The starting design is an 82-residue minibinder with two helices, set against an Lrp/AsnC family transcriptional regulator from Asaia. All structures and binding effects described here are computed, and none is measured.

Target sequence: MDQIDKAILRALQSDASLSQRELADKVGLSQNACWRRLNLLRSEGVIQGETIRLSHEAIGLGVTVFVMVRTRYHSREWLGQFREAVLSIPHIVDFHRLAGDYDYMLKIVAKDMNAFDGIYQTLIGKIELDTVTSYLSMEAIANNRDMPV

Starting design: GDPEAERFFEKKRDLLKQFLLFLAFQIRQHKPFIARRRREGLSEAQLAALDAEFAARLERDIADQIFVQEDQYERFAARRAQ

In silico complex, binder last:
């Protein structure tokens, strides 16, 4: 991935509604050259797809809670059950397995803390968890910034 | 009268409400957590240490919330003074 590819990615992350002409002009390429680079970036999996960004406030998701899980359960069967439980809950928007003092992190978005409590109860009803520590996001100083390329 | 200030303070009150509800949620989870650890064989000294750690975390979270509220107010006031 060269500097021209990086310029294409930066431009698209800033404004994915750019036409082929606008994108090519912005990065200093012919339309055909830009199209070929885009096709390669997609075929290699660098560009995984397109989506839209939403305002959490405008859609009524007023709280974000980071839930840290430590477990003594490490079997493949338990992980499969845990993964299924988490993925069945759309309010859980990020799910990471960690190295360190905690084994997993969940990012949960909800209308308010009452709704979060309900999501939490649904999760613990589906899978037994050992140690769970929750952290309320008091302020989203930066969220989902562009990837550095 | 000042719509911008009214929106700012309404947001601050809601954030405080959600924080207090978060503390209440944490307190509700702590008792069953201790009961489970007792069933797992932790000694009374170990359970008391877990209680102390929980209390210290609540105190830190309260202090942090006060700091966040004060910082956000100072930034709001500075912007309006310009």
């Amino acid at each position: 991935m060269d500097q021209i590819d990086k310029a294409i990615l930066r431009a698209l992350q800033s404004d994915a509604s750019l036409s082929q002409r606008e994108l090519a002009d912005k990065v200093g390429l012919s339309q055909n050259a830009c199209w070929r680079r885009l096709n390669l970036l997609r075929s290699e999996g660098v560009i995984q797809g397109e989506t839209i960004r939403l305002s959490h406030e405008a859609i009524g998701l007023g709280v974000t809670v980071f839930v840290m899980v430590r477990t003594r359960y490490h079997s493949r069967e338990w992980l499969g059950q845990f993964r299924e439980a988490v993925l069945s809950i759309p309010h859980i928007v990020d799910f990471h397995r960690l190295a360190g003092d905690y084994d997993y992190m969940l990012k949960i978005v909800a209308k308010d803390m009452n709704a979060f409590d309900g999501i939490y109860q649904t999760l613990i009803g589906k899978i037994e968890l050992d140690t769970v520590t929750s952290y309320l996001s008091m302020e989203a100083i930066a969220n989902n910034r562009d990837m550095p390329v | 009268g000042d719509p911008e200030a009214e929106r700012f303070f309404e947001k601050k009150r809601d954030l405080l409400k959600q924080f207090l509800l978060f503390l209440a949620f944490q307190i509700r989870q702590h008792k069953p957590f201790i009961a489970r650890r007792r069933r797992e064989g932790l000694s009374e000294a170990q359970l008391a240490a877990l209680d102390a750690e929980f209390a210290a975390r609540l105190e830190r979270d309260i202090a942090d919330q006060i700091f966040v509220q004060e910082d956000q107010y100072e930034r709001f006031a500075a912007r309006r003074a310009q």

The first helix makes most of the contact. Its Phe19, Leu21, Phe22 and Phe25 cover a largely hydrophobic target surface that includes Met113, Phe116 and Tyr120 in a helix, Ser134 to Leu136 in a strand, and Met138 in a loop. Binder Lys11, Arg28, Arg36 and Glu40 form salt bridges with target Glu57, Asp117, Asp130 and Arg72, respectively. On the second helix, Gln65 rests against target Met138 and Arg75 pairs with target Glu139.

Each variant makes substitutions in the binder and is compared with the current lead, initially the starting design.

Rate Gln26 to Glu: does it help, hurt or make no difference?

Prediction: It makes no real difference. Both side chains only graze target Ser134 from the first helix, so the new charge has little to engage. The starting design remains the lead.

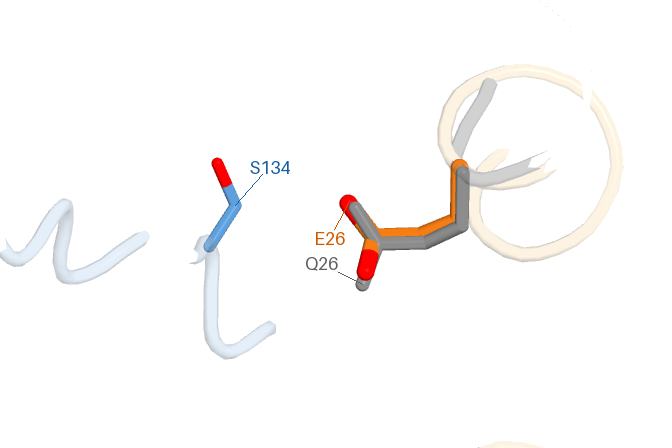
Gln26 to Glu beside target Ser134, with the old side chain in gray, the new one in orange and target residues in blue. The close-ups each come from a single predicted structure, whose polar contacts are dashed; the text goes by what most predictions agree on, which may be fewer bonds.

Does Gln18 to Glu, together with Asp64 to Glu, favour binding or disfavour it?

Prediction: Neither, it seems. Like the glutamine, Glu18 lies against target Val63 and Asp112 and hydrogen-bonds to the backbone of Met113, but it puts a negative charge near Asp112. On the second helix, the longer Glu64 settles against target Met138, which aspartate only brushes. The effects may cancel or may both be small, and neither substitution is kept.

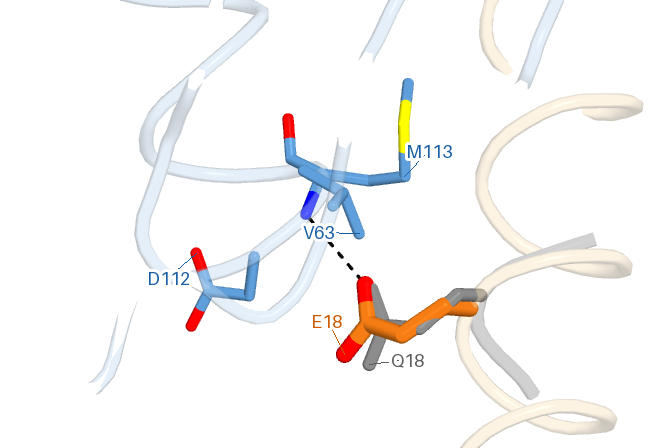
Gln18 to Glu, with target Val63, Asp112 and Met113.

Say whether Gln65 to Ala raises binding.

Prediction: It does. Glutamine presses against target Met138, whereas alanine hardly reaches it, so added contact at this position is not the explanation. Removing a polar amide from beside a hydrophobic methionine may help, as may alanine's strong preference for helices. This variant becomes the current lead.

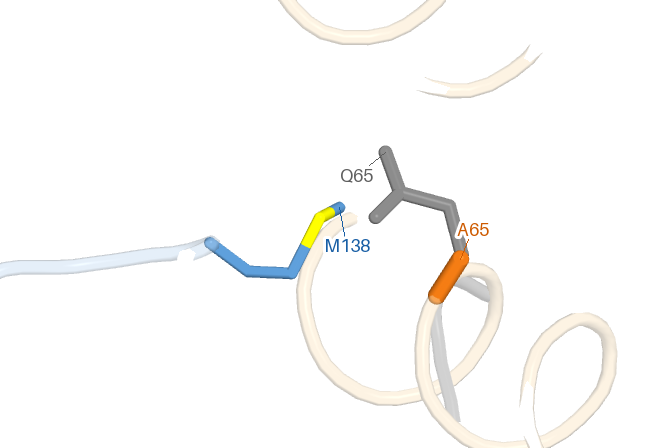
Gln65 to Ala, with target Met138.

What happens to binding in the variant with Phe19 to Met and Arg28 to Tyr?

Prediction: It likely falls a long way. Phe19 covers target Leu136 and Met138, but methionine keeps only Met138. Further along the first helix, Tyr28 gives up the salt bridge to target Asp117 and finds no lasting contact in exchange. Either loss could matter, and this variant alone cannot separate them. Both substitutions are dropped.

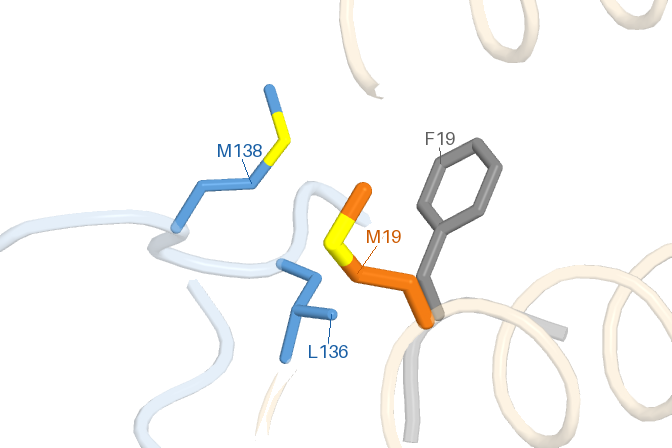
Phe19 to Met, with target Leu136 and Met138.

Judge the Pro32 to Arg variant: does binding to the target drop?

Prediction: No, it climbs. Proline has no stable contact with the target, and arginine just reaches target Gln121. That light touch may be only part of the reason. Proline lacks the backbone NH needed for helical hydrogen bonding, so replacing it could steady the helix that carries most of the interface. Arg32 joins Ala65 in the current lead.

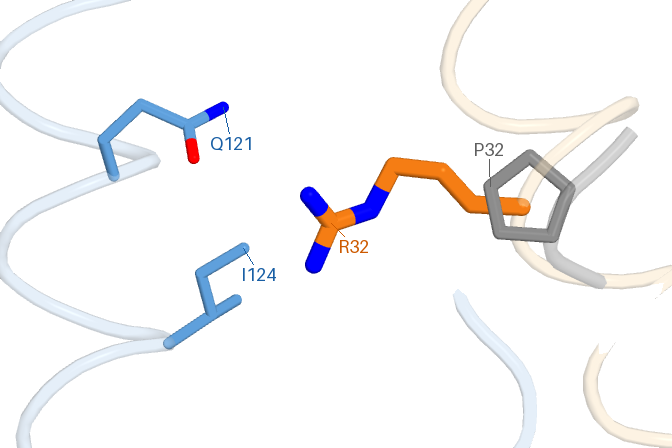
Pro32 to Arg, with target Gln121 and Ile124.

Rate Leu15 to Gln: helpful, harmful or neutral?

Prediction: Harmful. In the current lead, Leu15 reaches from the first helix to target Met138. The polar glutamine does not hold that contact, which suggests that a useful piece of hydrophobic packing is lost. Leucine stays.

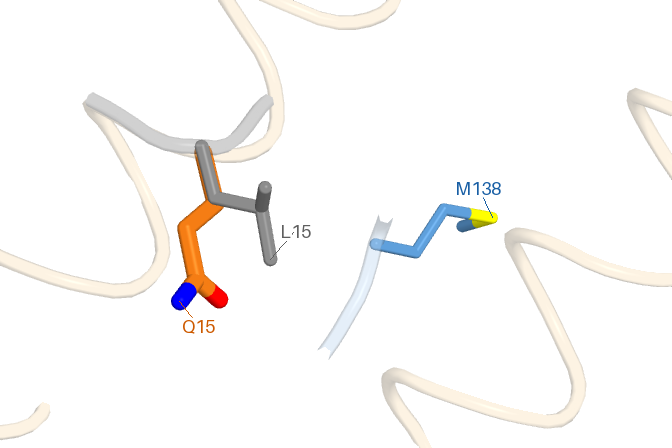
Leu15 to Gln, with target Met138.

Does Gln18 to Ile work for binding or against it?

Prediction: Apparently neither. Isoleucine cannot make glutamine's hydrogen bond to the backbone of target Met113, and it leaves Asp112. Instead it nestles against target Val63, Met113 and Leu136. The salt bridge from binder Lys11 to target Glu57 also disappears. Hydrophobic contact seems to make up for the polar losses without exceeding them, and the lead keeps Gln18.

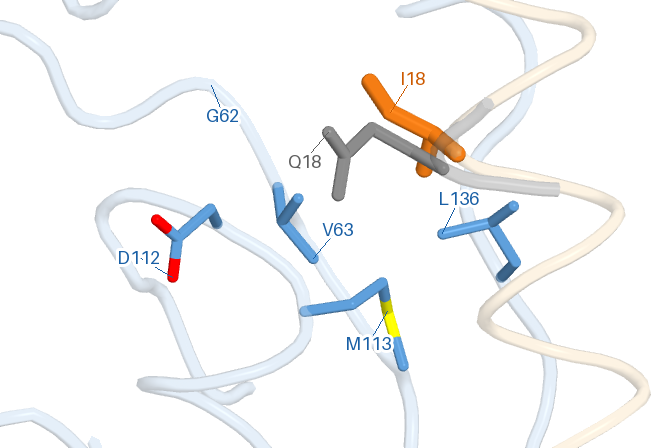
Gln18 to Ile, with target Val63, Asp112, Met113 and Leu136.

Say whether Gln18 to Trp, combined with Arg57 to Ala, raises binding.

Prediction: It doesn't; it lowers it. Trp18 lies against target Gly62, Val63 and Met113 without the backbone hydrogen bond, and binder Phe25 loses touch with Met113. On the second helix, Ala57 gives up arginine's contact with target Thr133. The bulky ring may disturb the fit, but the loss of arginine could equally be responsible. Neither is carried forward.

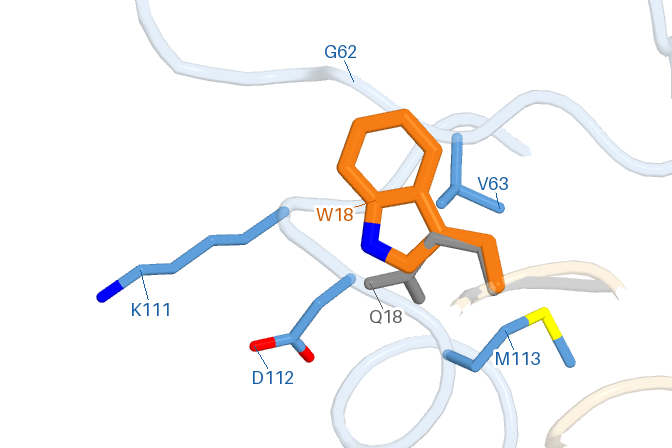
Gln18 to Trp, with target Gly62, Val63, Asp112 and Met113.

What becomes of binding with Phe25 to His and Gln72 to Lys?

Prediction: It likely stays put. His25 retains target Phe116 and Tyr120, loses Met113, and hydrogen-bonds to Asp117, which phenylalanine simply rests against. Binder Gln72 only skims target Met138 and Glu139, while Lys72 hydrogen-bonds to the Met138 backbone and lies against Glu139. Binder Arg57 also slips off target Thr133. New polar contacts may offset the lost packing, and the lead is unchanged.

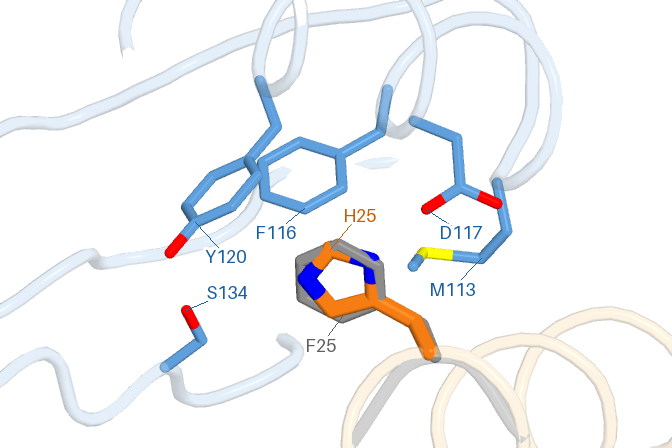
Phe25 to His, with target Met113, Phe116, Asp117 and Tyr120.

Judge Arg28 to Tyr on its own: does binding drop?

Prediction: Yes, it drops steeply. Tyrosine cannot replace the positive charge that pairs with target Asp117, and it makes no persistent contact of its own. Binder Arg57 again leaves target Thr133. This substitution could by itself account for the earlier fall with Met19, whose own effect remains unknown. Arg28 stays.

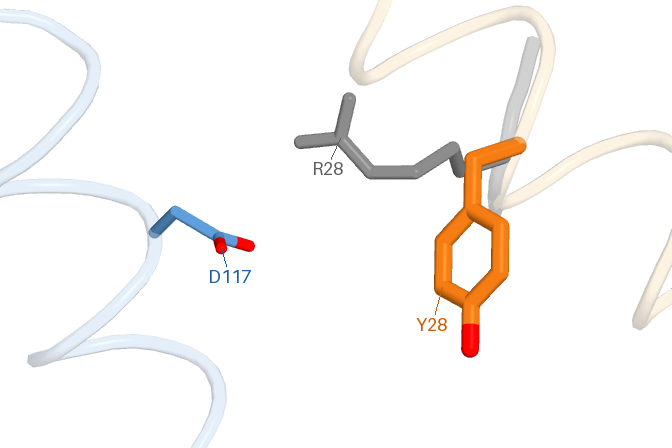
Arg28 to Tyr, with target Asp117.

Rate Leu15 to Tyr: does it help, hurt or leave binding alone?

Prediction: It hurts. Tyrosine sits against target Met138 just as leucine does, and binder Ala65 now packs there too, so the contacts do not explain the decline. Since glutamine also fares worse, the position may prefer leucine's moderate size and wholly nonpolar side chain. The lead keeps Leu15.

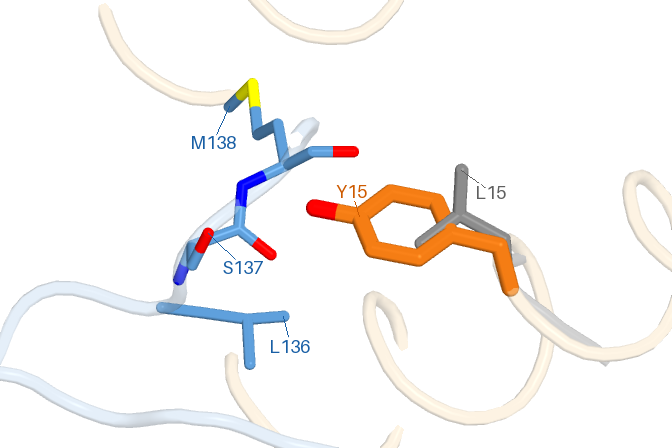
Leu15 to Tyr, with target Leu136, Ser137 and Met138.

Does Gln29 to Glu, paired with Asp64 to Thr, favour or disfavour binding?

Prediction: It favours it. Glu29 keeps glutamine's place against target Tyr120, although it brings a negative charge near target Asp117. Neither Asp64 nor Thr64 holds a contact with the target here. The contacts offer no clear reason for the gain, and the credit belongs to the pair. Both enter the current lead, alongside Arg32 and Ala65.

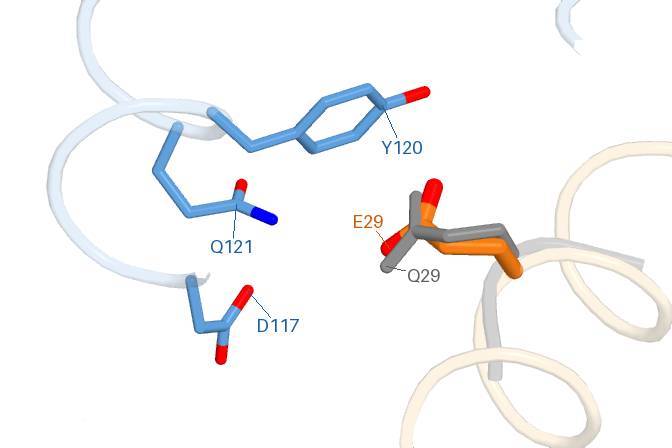
Gln29 to Glu, with target Asp117, Tyr120 and Gln121.

Say whether Arg57 to Leu strengthens binding.

Prediction: It doesn't; it weakens it. Arginine lightly touches target Thr133 in this lead, and leucine loses that touch, while binder Glu29 gains a hydrogen bond to target Tyr120. So small a loss is an incomplete explanation, though arginine's length or charge may matter. The result also means that the earlier decline with Ala57 cannot safely be blamed on Trp18. Arg57 is retained.

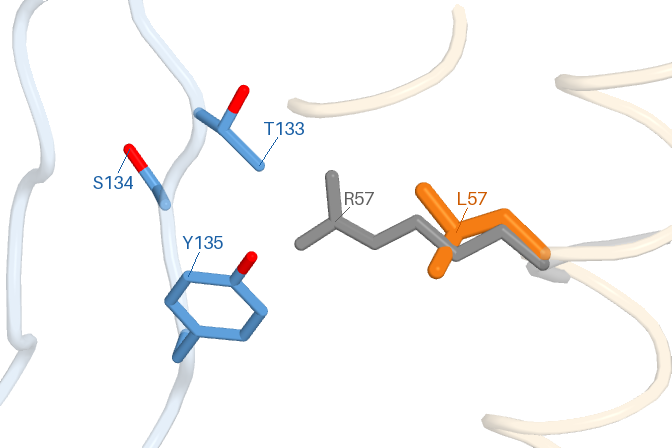
Arg57 to Leu, with target Thr133, Ser134 and Tyr135.

What happens to binding when Gln26 to Glu is made in the current lead?

Prediction: It likely stays where it is. As in the starting design, either side chain makes only glancing contact with target Ser134. The position seems indifferent to amide or acid in both settings, and Gln26 remains.

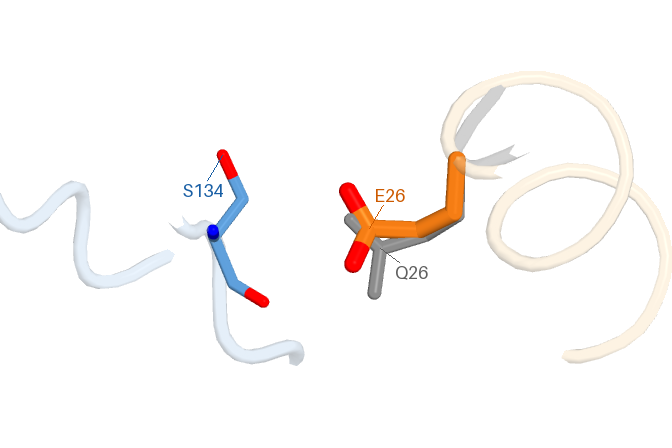
Gln26 to Glu, with target Ser134.

Judge the Glu70 to Gln variant: does binding to the target fall?

Prediction: No, it holds steady. This second-helix position has no sustained contact with the target before or after, so removing its charge plausibly changes little at the interface. The substitution is not adopted.

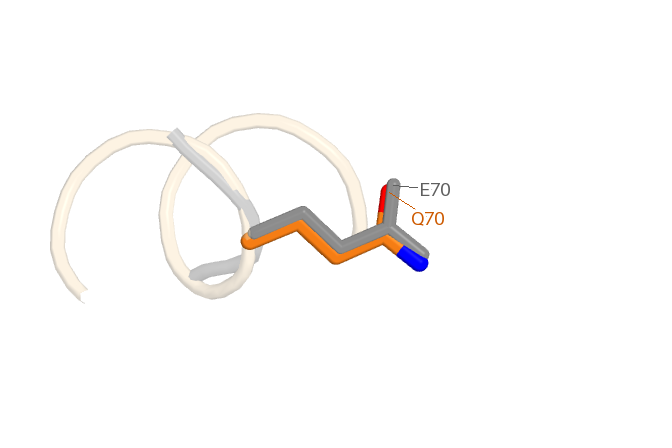
Glu70 to Gln, with no target residue near enough to be drawn.

Rate Phe9 to Ala: helpful, harmful or neutral?

Prediction: Neutral. Neither side chain engages the target from this spot early in the first helix. Losing a large aromatic ring seems to cost little when it lies outside the interface. The lead is unchanged.

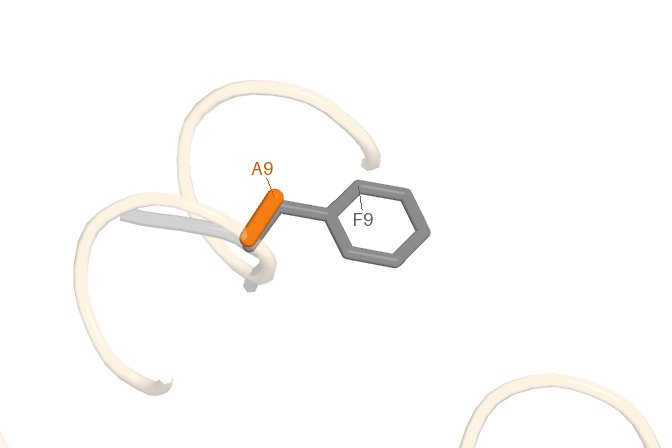
Phe9 to Ala, with no target residue close enough to be drawn.

Does Arg28 to Gln, together with Ala65 to Ser, favour binding or disfavour it?

Prediction: It disfavours it. Gln28 loses the salt bridge to target Asp117, and binder Phe25 also comes away from that residue. Ser65 grazes target Met138 much as alanine does. Binder Glu29 gains a hydrogen bond to target Tyr120 and binder Arg32 meets target Ile124, apparently without making up the difference. Given the tyrosine result, the missing salt bridge is the likelier cause, though serine may contribute. Neither substitution is kept.

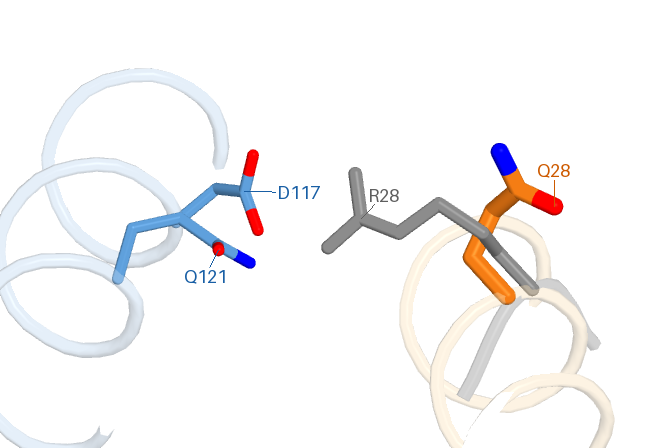
Arg28 to Gln, with target Asp117 and Gln121.

The best design overall carries Gln29 to Glu, Pro32 to Arg, Asp64 to Thr and Gln65 to Ala. It is predicted to bind far better than the starting design, and its interface is modelled with confidence. In that model, binder Arg32 hydrogen-bonds to target Gln121 and binder Val68 packs against target Met138.

Final design: GDPEAERFFEKKRDLLKQFLLFLAFQIREHKRFIARRRREGLSEAQLAALDAEFAARLERDIATAIFVQEDQYERFAARRAQ

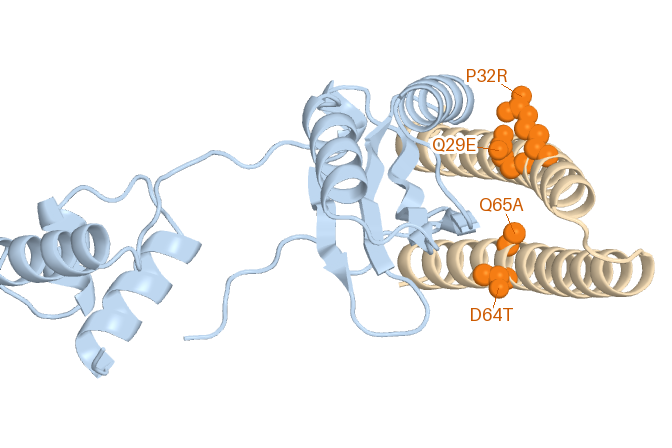
The whole final complex, with the target in pale blue, the binder in pale orange and the side chains that differ from the start as orange spheres.

For this target, the predictions favour an amphipathic helix laid across Met113, Phe116, Tyr120, Leu136 and Met138. Binder Phe19, Leu21, Phe22 and Phe25 supply the hydrophobic core of the modelled interface, although none is varied on its own. The clearest requirement is arginine at binder position 28, opposite target Asp117. Position 15 is best served by leucine against target Met138, and position 57 by arginine near target Thr133. The salt bridges from binder Lys11, Arg36, Glu40 and Arg75 line the edges of the final model, but their individual worth is untested.

The predictions also favour arginine over proline at binder position 32, alanine over glutamine at 65, and Glu29 with Thr64 as a pair. Position 18 accepts glutamine or isoleucine, and positions 9, 26 and 70 tolerate the substitutions tried. The changes to avoid are removing the positive charge at 28, placing glutamine or tyrosine at 15, and putting leucine at 57.